Side-chain replacements in a minibinder against the thioesterase YciA

The target was the bacterial acyl-CoA thioester hydrolase YciA.

Target sequence: MTDANTIHPRGTMILRTLAMPADTNPNGDIFGGWIMAQMDIAGGIMAKEIATGRIVTVAVNGMKFIRPVRVGDVVCCYGEVVKVGKTSITLHLQVWIKPLWQSSDTALRWQVTEADFTYVAIDDNGNKCLLEIAADIHLPPAGAS

Starting binder sequence: GELVIIVPIEGGNLQVHLYEKNGDKLRQLMFVMLSTKFFSEDEILEAVKNNDPDLFEKIKKMVKEAFAAQ

The predicted pose of the binder on its target:
């Protein structure tokens, strides 16, 4: 099955969270910063499955906020590996929502945002160093271009 | 709504915040972040230009001003 233009999330689900009132701005919308934090957590989980050492987020690129998130939305973060370099990992992350009040019809999921997150390996002094890859990792082919 | 762009350097990261303003309300449209520890000013400008030339033209002076203010 090769359907690069589907309306389904790209990658695998890493994190699923219910948006709660404590995460809202004064207008009742979920903070964009909270969404970014969910993406960073999810990306860190996936990146740490690849890397055995310390990593730090150094770039967030292409993040666009397509749709607001409301209290009660089920927030799902999906990720896939885009690139593994000598010192870095770049992941493509997507956030999709499913309103809590809807039936189980999965066709009603909506994309909220997507972005590329880049992590670098660092030593104990915080300086960039070579990436150490976990022994049991099977990396996907370099990007789908 | 009118476009609002803020380009701070916070916590060692150059950030681009893009909003649409409607009255007193802001809606976030876009976010970009690059570490200033791991990327120079020139590398940041080149990265933005390659990724989003229209954004680059809007923010290039603001990026230079942010670095100059450090």
């Amino acid at each position: 099955m090769t359907d690069a233009n589907t309306i389904h999330p790209r990658g695998t689900m890493i994190l699923r969270t219910l948006a709660m009132p404590a995460d809202t701005n004064p207008n009742g919308d979920i903070f964009g910063g909270w969404i970014m934090a969910q993406m960073d957590i999810a990306g860190g989980i996936m990146a740490k499955e690849i890397a055995t050492g310390r990593i730090v987020t150094v770039a967030v690129n292409g993040m666009k906020f397509i749709r607001p998130v409301r209290v009660g939305d089920v927030v799902c973060c999906y990720g896939e590996v885009v690139k593994v370099g000598k010192t870095s990992i770049t992941l493509h992350l997507q956030v999709w929502i499913k309103p809590l009040w809807q039936s189980s019809d999965t066709a009603l999921r909506w994309q909220v945002t997507e972005a590329d997150f880049t992590y670098v390996a660092i030593d104990d002094n915080g300086n960039k160093c070579l990436l150490e890859i976990a022994a049991d990792i099977h990396l996907p082919p370099a990007g789908a271009s | 709504g009118e476009l609002v762009i803020i380009v701070p350097i916070e916590g060692g990261n150059l950030q681009v915040h893009l909003y649409e303003k409607n009255g007193d309300k802001l809606r976030q449209l876009m976010f970009v972040m690059l570490s200033t520890k791991f990327f120079s000013e020139d590398e940041i400008l080149e990265a933005v230009k390659n990724n989003d030339p229209d954004l680059f033209e809007k923010i290039k002076k603001m990026v230079k001003e942010a670095f100059a203010a450090q």

All structures and binding effects described here were computed, not measured.

The first variant combined R27→Y and F31→R in the binder's third strand. R27 only grazed target F65, while F31 lay against target M36, V60 and M63 and shared a backbone hydrogen bond with M63. The predicted effect on binding was strongly unfavorable compared with the starting design, which served as the reference. No reliable pose emerged. A charged arginine probably suited that hydrophobic patch poorly, although the tyrosine may have contributed.

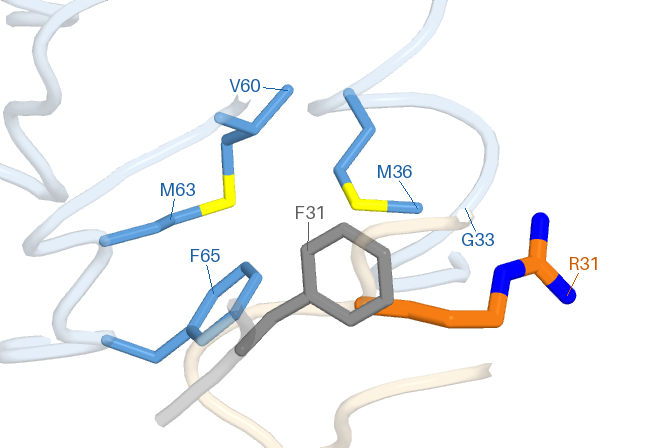
F31→R laid onto the reference pose near target M36, V60 and M63, with the old side chain gray, the new one orange and target residues blue. Here and below, any dashes link polar atoms that lie close in one sampled model; the text follows the consensus of the predictions, so the two can differ.

Next, F31→V was paired with M33→L. Binder M33, two positions along from F31, rested on target T57 through V60 and made a backbone hydrogen bond with V60. Predicted affinity fell far below the reference, and the binder could not be placed with confidence. Both new residues were hydrophobic, so greasiness alone seemed insufficient.

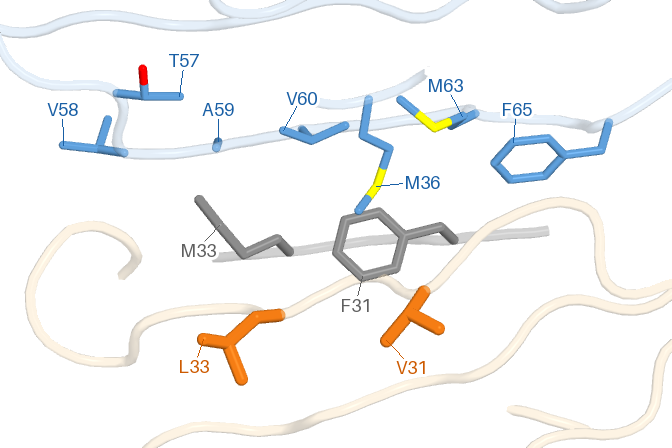
M33→L and F31→V laid onto the reference pose beside target M36, T57 to V60 and M63.

M33→T and S35→Y altered the same strand further along. M33 covered target T57 to V60, and S35 both touched target V58 and hydrogen-bonded to it through the backbone. Set against the reference, this variant was predicted to bind far worse, with no dependable pose. Threonine may have offered too little reach or tyrosine too much bulk, but the two could not be separated.

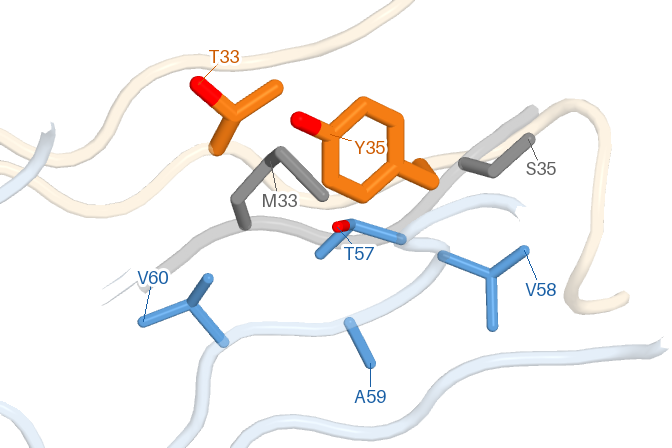
M33→T and S35→Y laid onto the reference pose along target T57 to V60.

F31→W, on its own, enlarged the ring that met target M36, V60 and M63. The computed effect on binding was severely unfavorable, and the complex became uncertain. Tryptophan is still aromatic, so its size or shape was the likely problem.

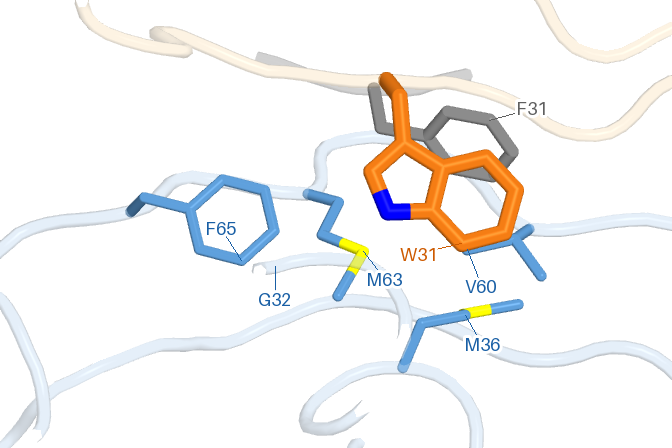
F31→W with target G32, M36, V60, M63 and F65.

F31→I presented the same target patch with a smaller, aliphatic side chain. Modelled affinity dropped steeply relative to the reference, again without a trustworthy pose. Isoleucine normally suits a strand, which suggested, together with the tryptophan result, that the site needed the particular dimensions of a flat phenyl ring.

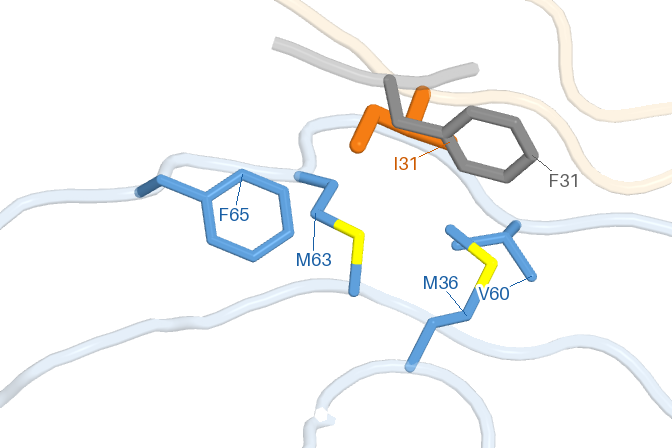
F31→I with target M36, V60, M63 and F65.

L29→P replaced a binder residue whose contribution was a backbone hydrogen bond with target F65. Its predicted binding was far inferior to that of the reference, and no convincing complex formed. Proline has no amide hydrogen and restricts the backbone, so it probably disrupted the pairing between binder and target strands.

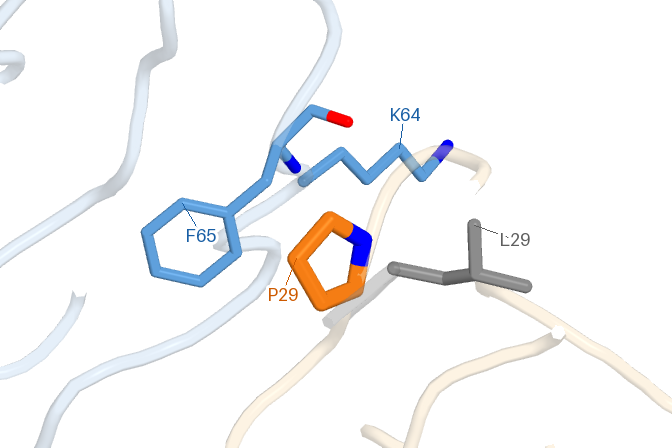
L29→P laid onto the reference pose beside target K64 and F65.

V32→A came with K37→E. Binder V32 brushed target V60, N61 and G62, while K37, in the loop after the strand, hydrogen-bonded to the backbone of target G126. The pair had a strongly unfavorable predicted effect and left the pose unresolved. Glutamate cannot donate a hydrogen bond as lysine does, and alanine favors strands less than valine, so either could have been responsible.

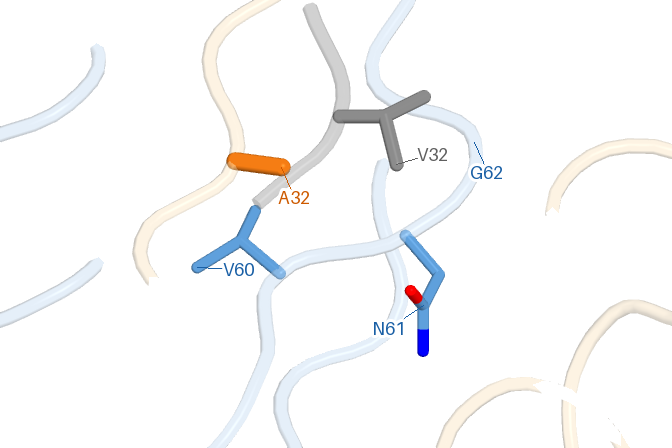
V32→A with target V60, N61 and G62.

Another variant joined L29→Y, at the backbone link to target F65, with F31→L, at the ring facing target M36, V60 and M63. Expected affinity decreased sharply from the reference, with no reliable placement. Losing the phenyl ring could account for this, as in earlier variants, so little could be learned about tyrosine at 29.

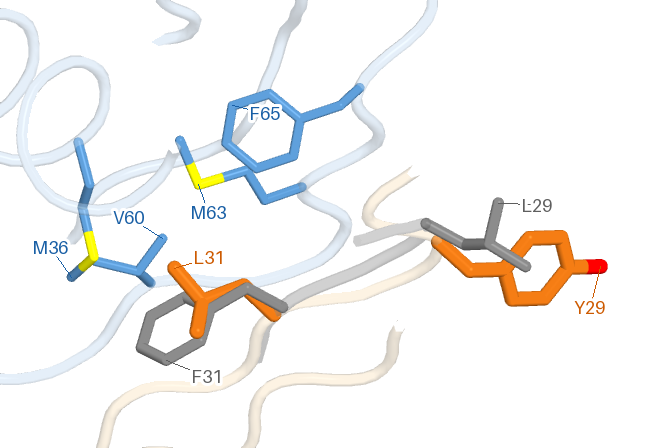
F31→L and L29→Y with target M36, V60, M63 and F65.

L34→I swapped isomers at a binder position that made only slight contact with target V58 and A59. Compared with the reference, binding was predicted to be worse. Isoleucine kept the same light touch, and binder F38 even gained contact with target I122, so the contacts did not explain the decline.

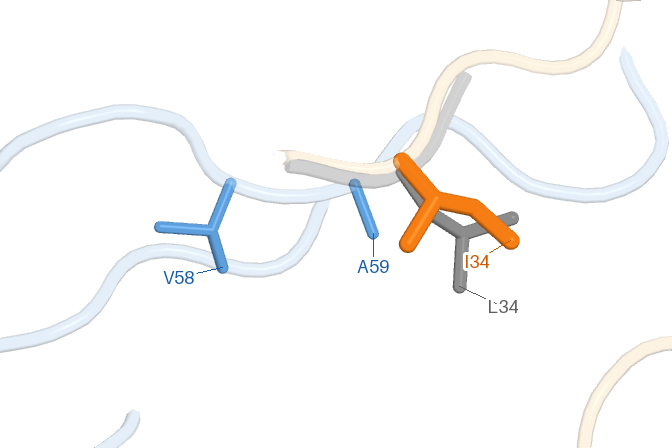
L34→I with target V58 and A59.

F38→Y and E41→Y were then tried together. F38, in the binder's loop, nestled against target V56, V58, V120 and K128, whereas E41, in the first helix, had no lasting target contact. The predicted effect was heavily unfavorable, and no credible pose remained. An added hydroxyl may have been hard to accommodate among the valines, though an effect of the helix replacement could not be excluded.

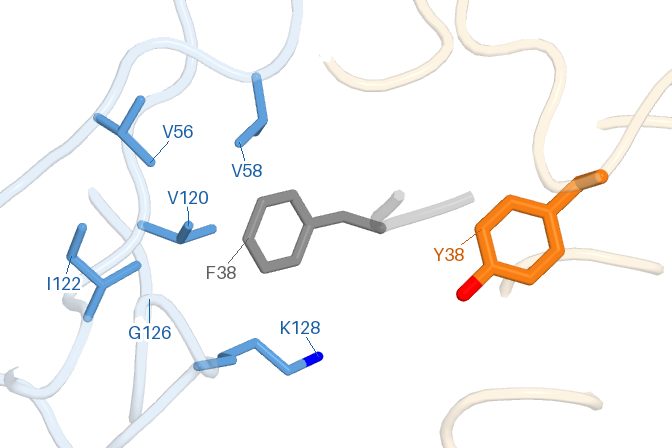
F38→Y laid onto the reference pose among target V56, V58, V120, I122 and K128.

L29→N and F31→E put polar side chains where the binder paired with target F65 and covered target M36, V60 and M63. Computed affinity was far lower than the reference's, and the pose was uncertain. Placing a carboxylate on a hydrophobic patch was probably costly, and asparagine's own share was unknown.

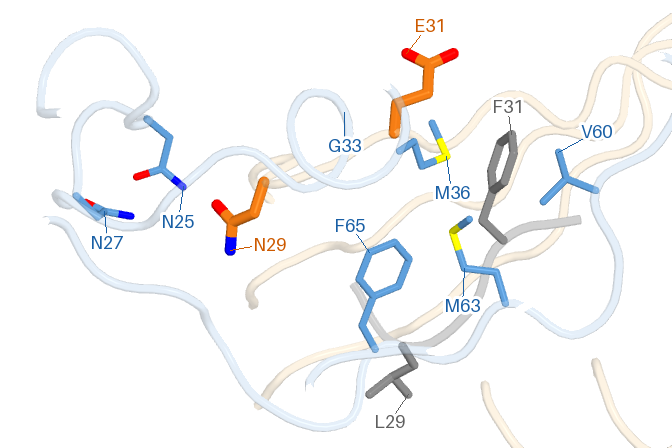
F31→E and L29→N laid onto the reference pose near target M36, V60, M63 and F65.

I59→V shortened a side chain in the binder's second helix that had no persistent contact with the target. Against the reference, its predicted binding proved superior. Valine made no steady contact either, so any benefit was presumably indirect, perhaps through the binder's own packing. This variant became the reference.

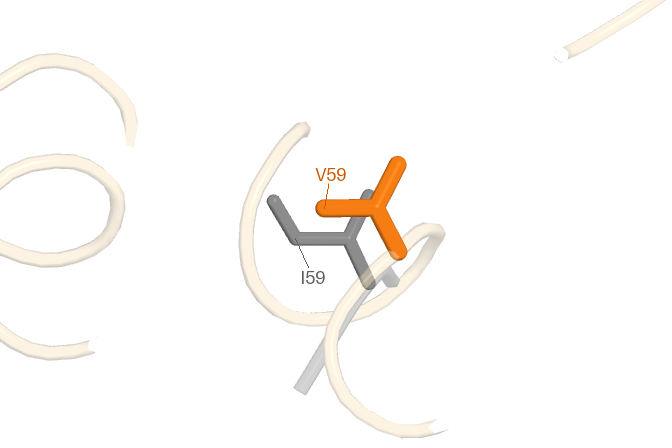
I59→V, with no target residue close enough to be drawn.

F38→E exchanged the ring lying on target V56, V58, V120 and K128 for an acid. Its modelled effect on binding was very unfavorable, with no well-defined complex. Although glutamate might have paired with target K128, the site appeared to need nonpolar coverage of its valines, which also fitted the tyrosine variant.

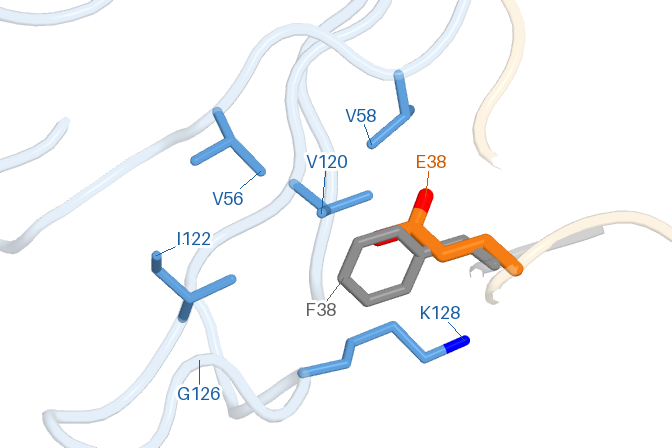
F38→E laid onto the reference pose among target V56, V58, V120, I122 and K128.

I6→T, in the binder's first strand, was combined with A47→K, in its first helix. Neither original residue touched the target consistently. Predicted affinity increased over the reference. The new residues also stayed clear, but binder F38 picked up target I122 while binder M33 lost target A59. A small shift in seating was possible, though the I122 contact had also appeared with L34→I and was no explanation by itself. Neither replacement could be credited alone, and both were carried into the new reference.

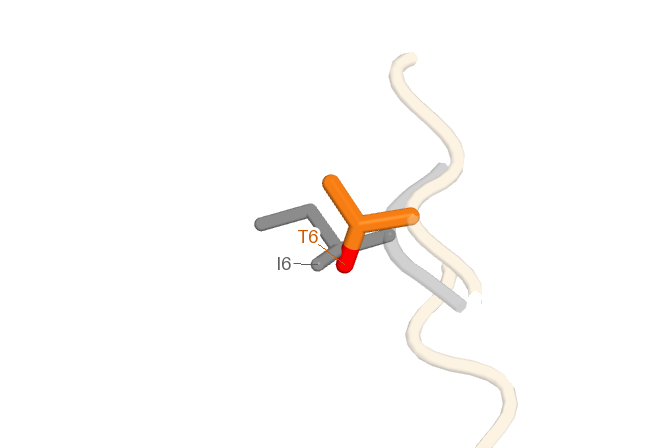
I6→T, with no target residue near enough to be shown.

E41→K reversed the charge at a binder helix position without steady target contact. This variant and the reference were about equal in predicted binding. Lysine found no regular partner either, suggesting that charge mattered little here and making F38→Y the likelier cause of the earlier double variant's result. The reference was retained.

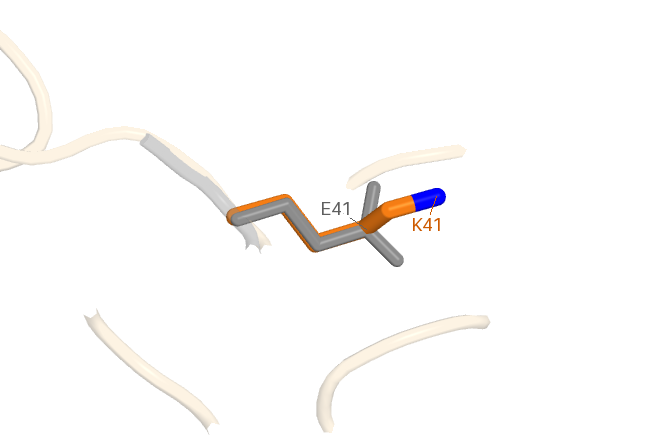
E41→K, with no target residue within drawing range.

L29→V changed the side chain at the binder's backbone bond to target F65. The predicted effect on binding was essentially nil. The hydrogen bond survived, although binder K25 lost a contact with target N27. Taken with the proline result, this suggested that position 29 mainly needed a backbone able to pair. The replacement was not kept.

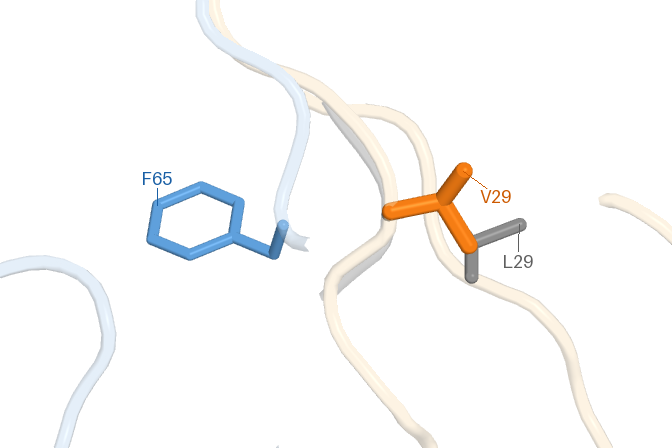
L29→V beside target F65.

D52→F replaced a binder loop residue that only skimmed target K64. Computed affinity rose relative to the reference. The phenylalanine had no steady target contact, but its neighbor N51 regained a hydrogen bond to target N61, seen in the starting design, and added one to the backbone of target G62. Meanwhile binder K25, M30 and M33 lost their packing against target N27, K64 and T57, respectively. The replacement may have helped by positioning N51 better, and this variant became the reference.

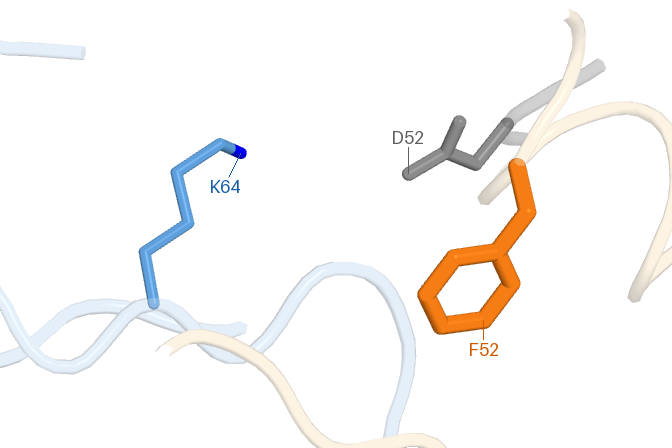
D52→F near target K64.

M30→I and S35→I placed branched side chains in the binder's pairing strand. M30 by then only grazed target M63, K64 and F65, while S35 still touched target V58 and held its backbone bond. Beside the reference, the variant was predicted to bind less well. I30 brushed only M63 and F65, and I35 preserved serine's contacts. Binder M33 gained packing on target V58 and A59, but binder F38 lost target V56. Extra bulk at 35 may have nudged F38 aside, though neither replacement was tested alone, and both were dropped.

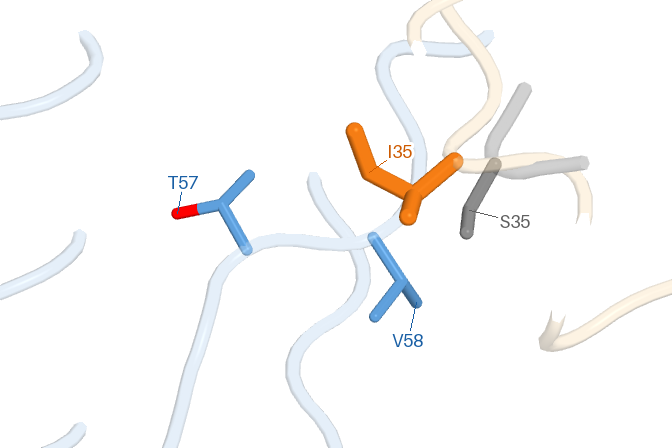
S35→I with target T57 and V58.

The best design overall was the D52→F variant, which also carried I59→V, I6→T and A47→K. It had a confidently modelled interface and was predicted to bind far better than the starting design.

Final binder sequence: GELVITVPIEGGNLQVHLYEKNGDKLRQLMFVMLSTKFFSEDEILEKVKNNFPDLFEKVKKMVKEAFAAQ

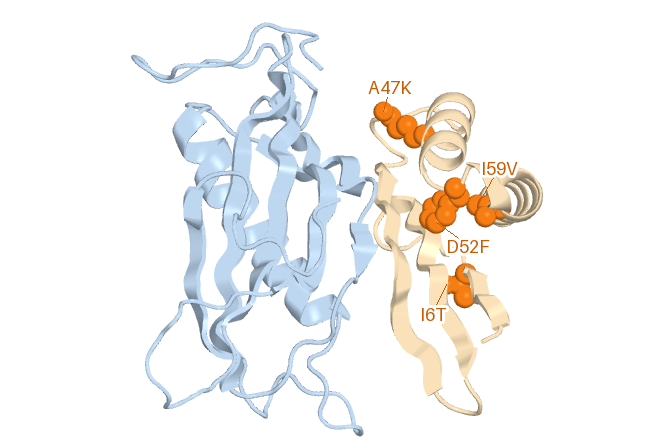
The whole final complex, with the target pale blue, the binder pale orange and side chains that differ from the start as orange spheres.

The predictions favored a binder strand paired along target V58 to F65, with backbone hydrogen bonds from binder L29, F31, M33 and S35 to target F65, M63, V60 and V58, respectively. Phenylalanine was preferred at two hydrophobic sites, with F31 on target M36, V60 and M63, and F38 on target V56, V58, V120, I122 and K128. Binder Q28 on target F65, L34 on A59, and F39 on V58 and A59 completed the packing. Polar side chains added hydrogen bonds, from binder K37 to the backbone of target G126 and from binder N51 to target N61 and G62.

The models argued against any of the tested replacements for F31, an acid or probably a hydroxyl at 38, proline at 29 and isoleucine at 34. Keeping the flexible M33, small S35 and hydrogen-donating K37 looked prudent, although these were only changed in pairs. Valine at 29 and lysine at 41 were tolerated. Every predicted gain came from positions with little or no direct target contact, so the favored approach was to preserve the strand and both rings while adjusting the scaffold around them.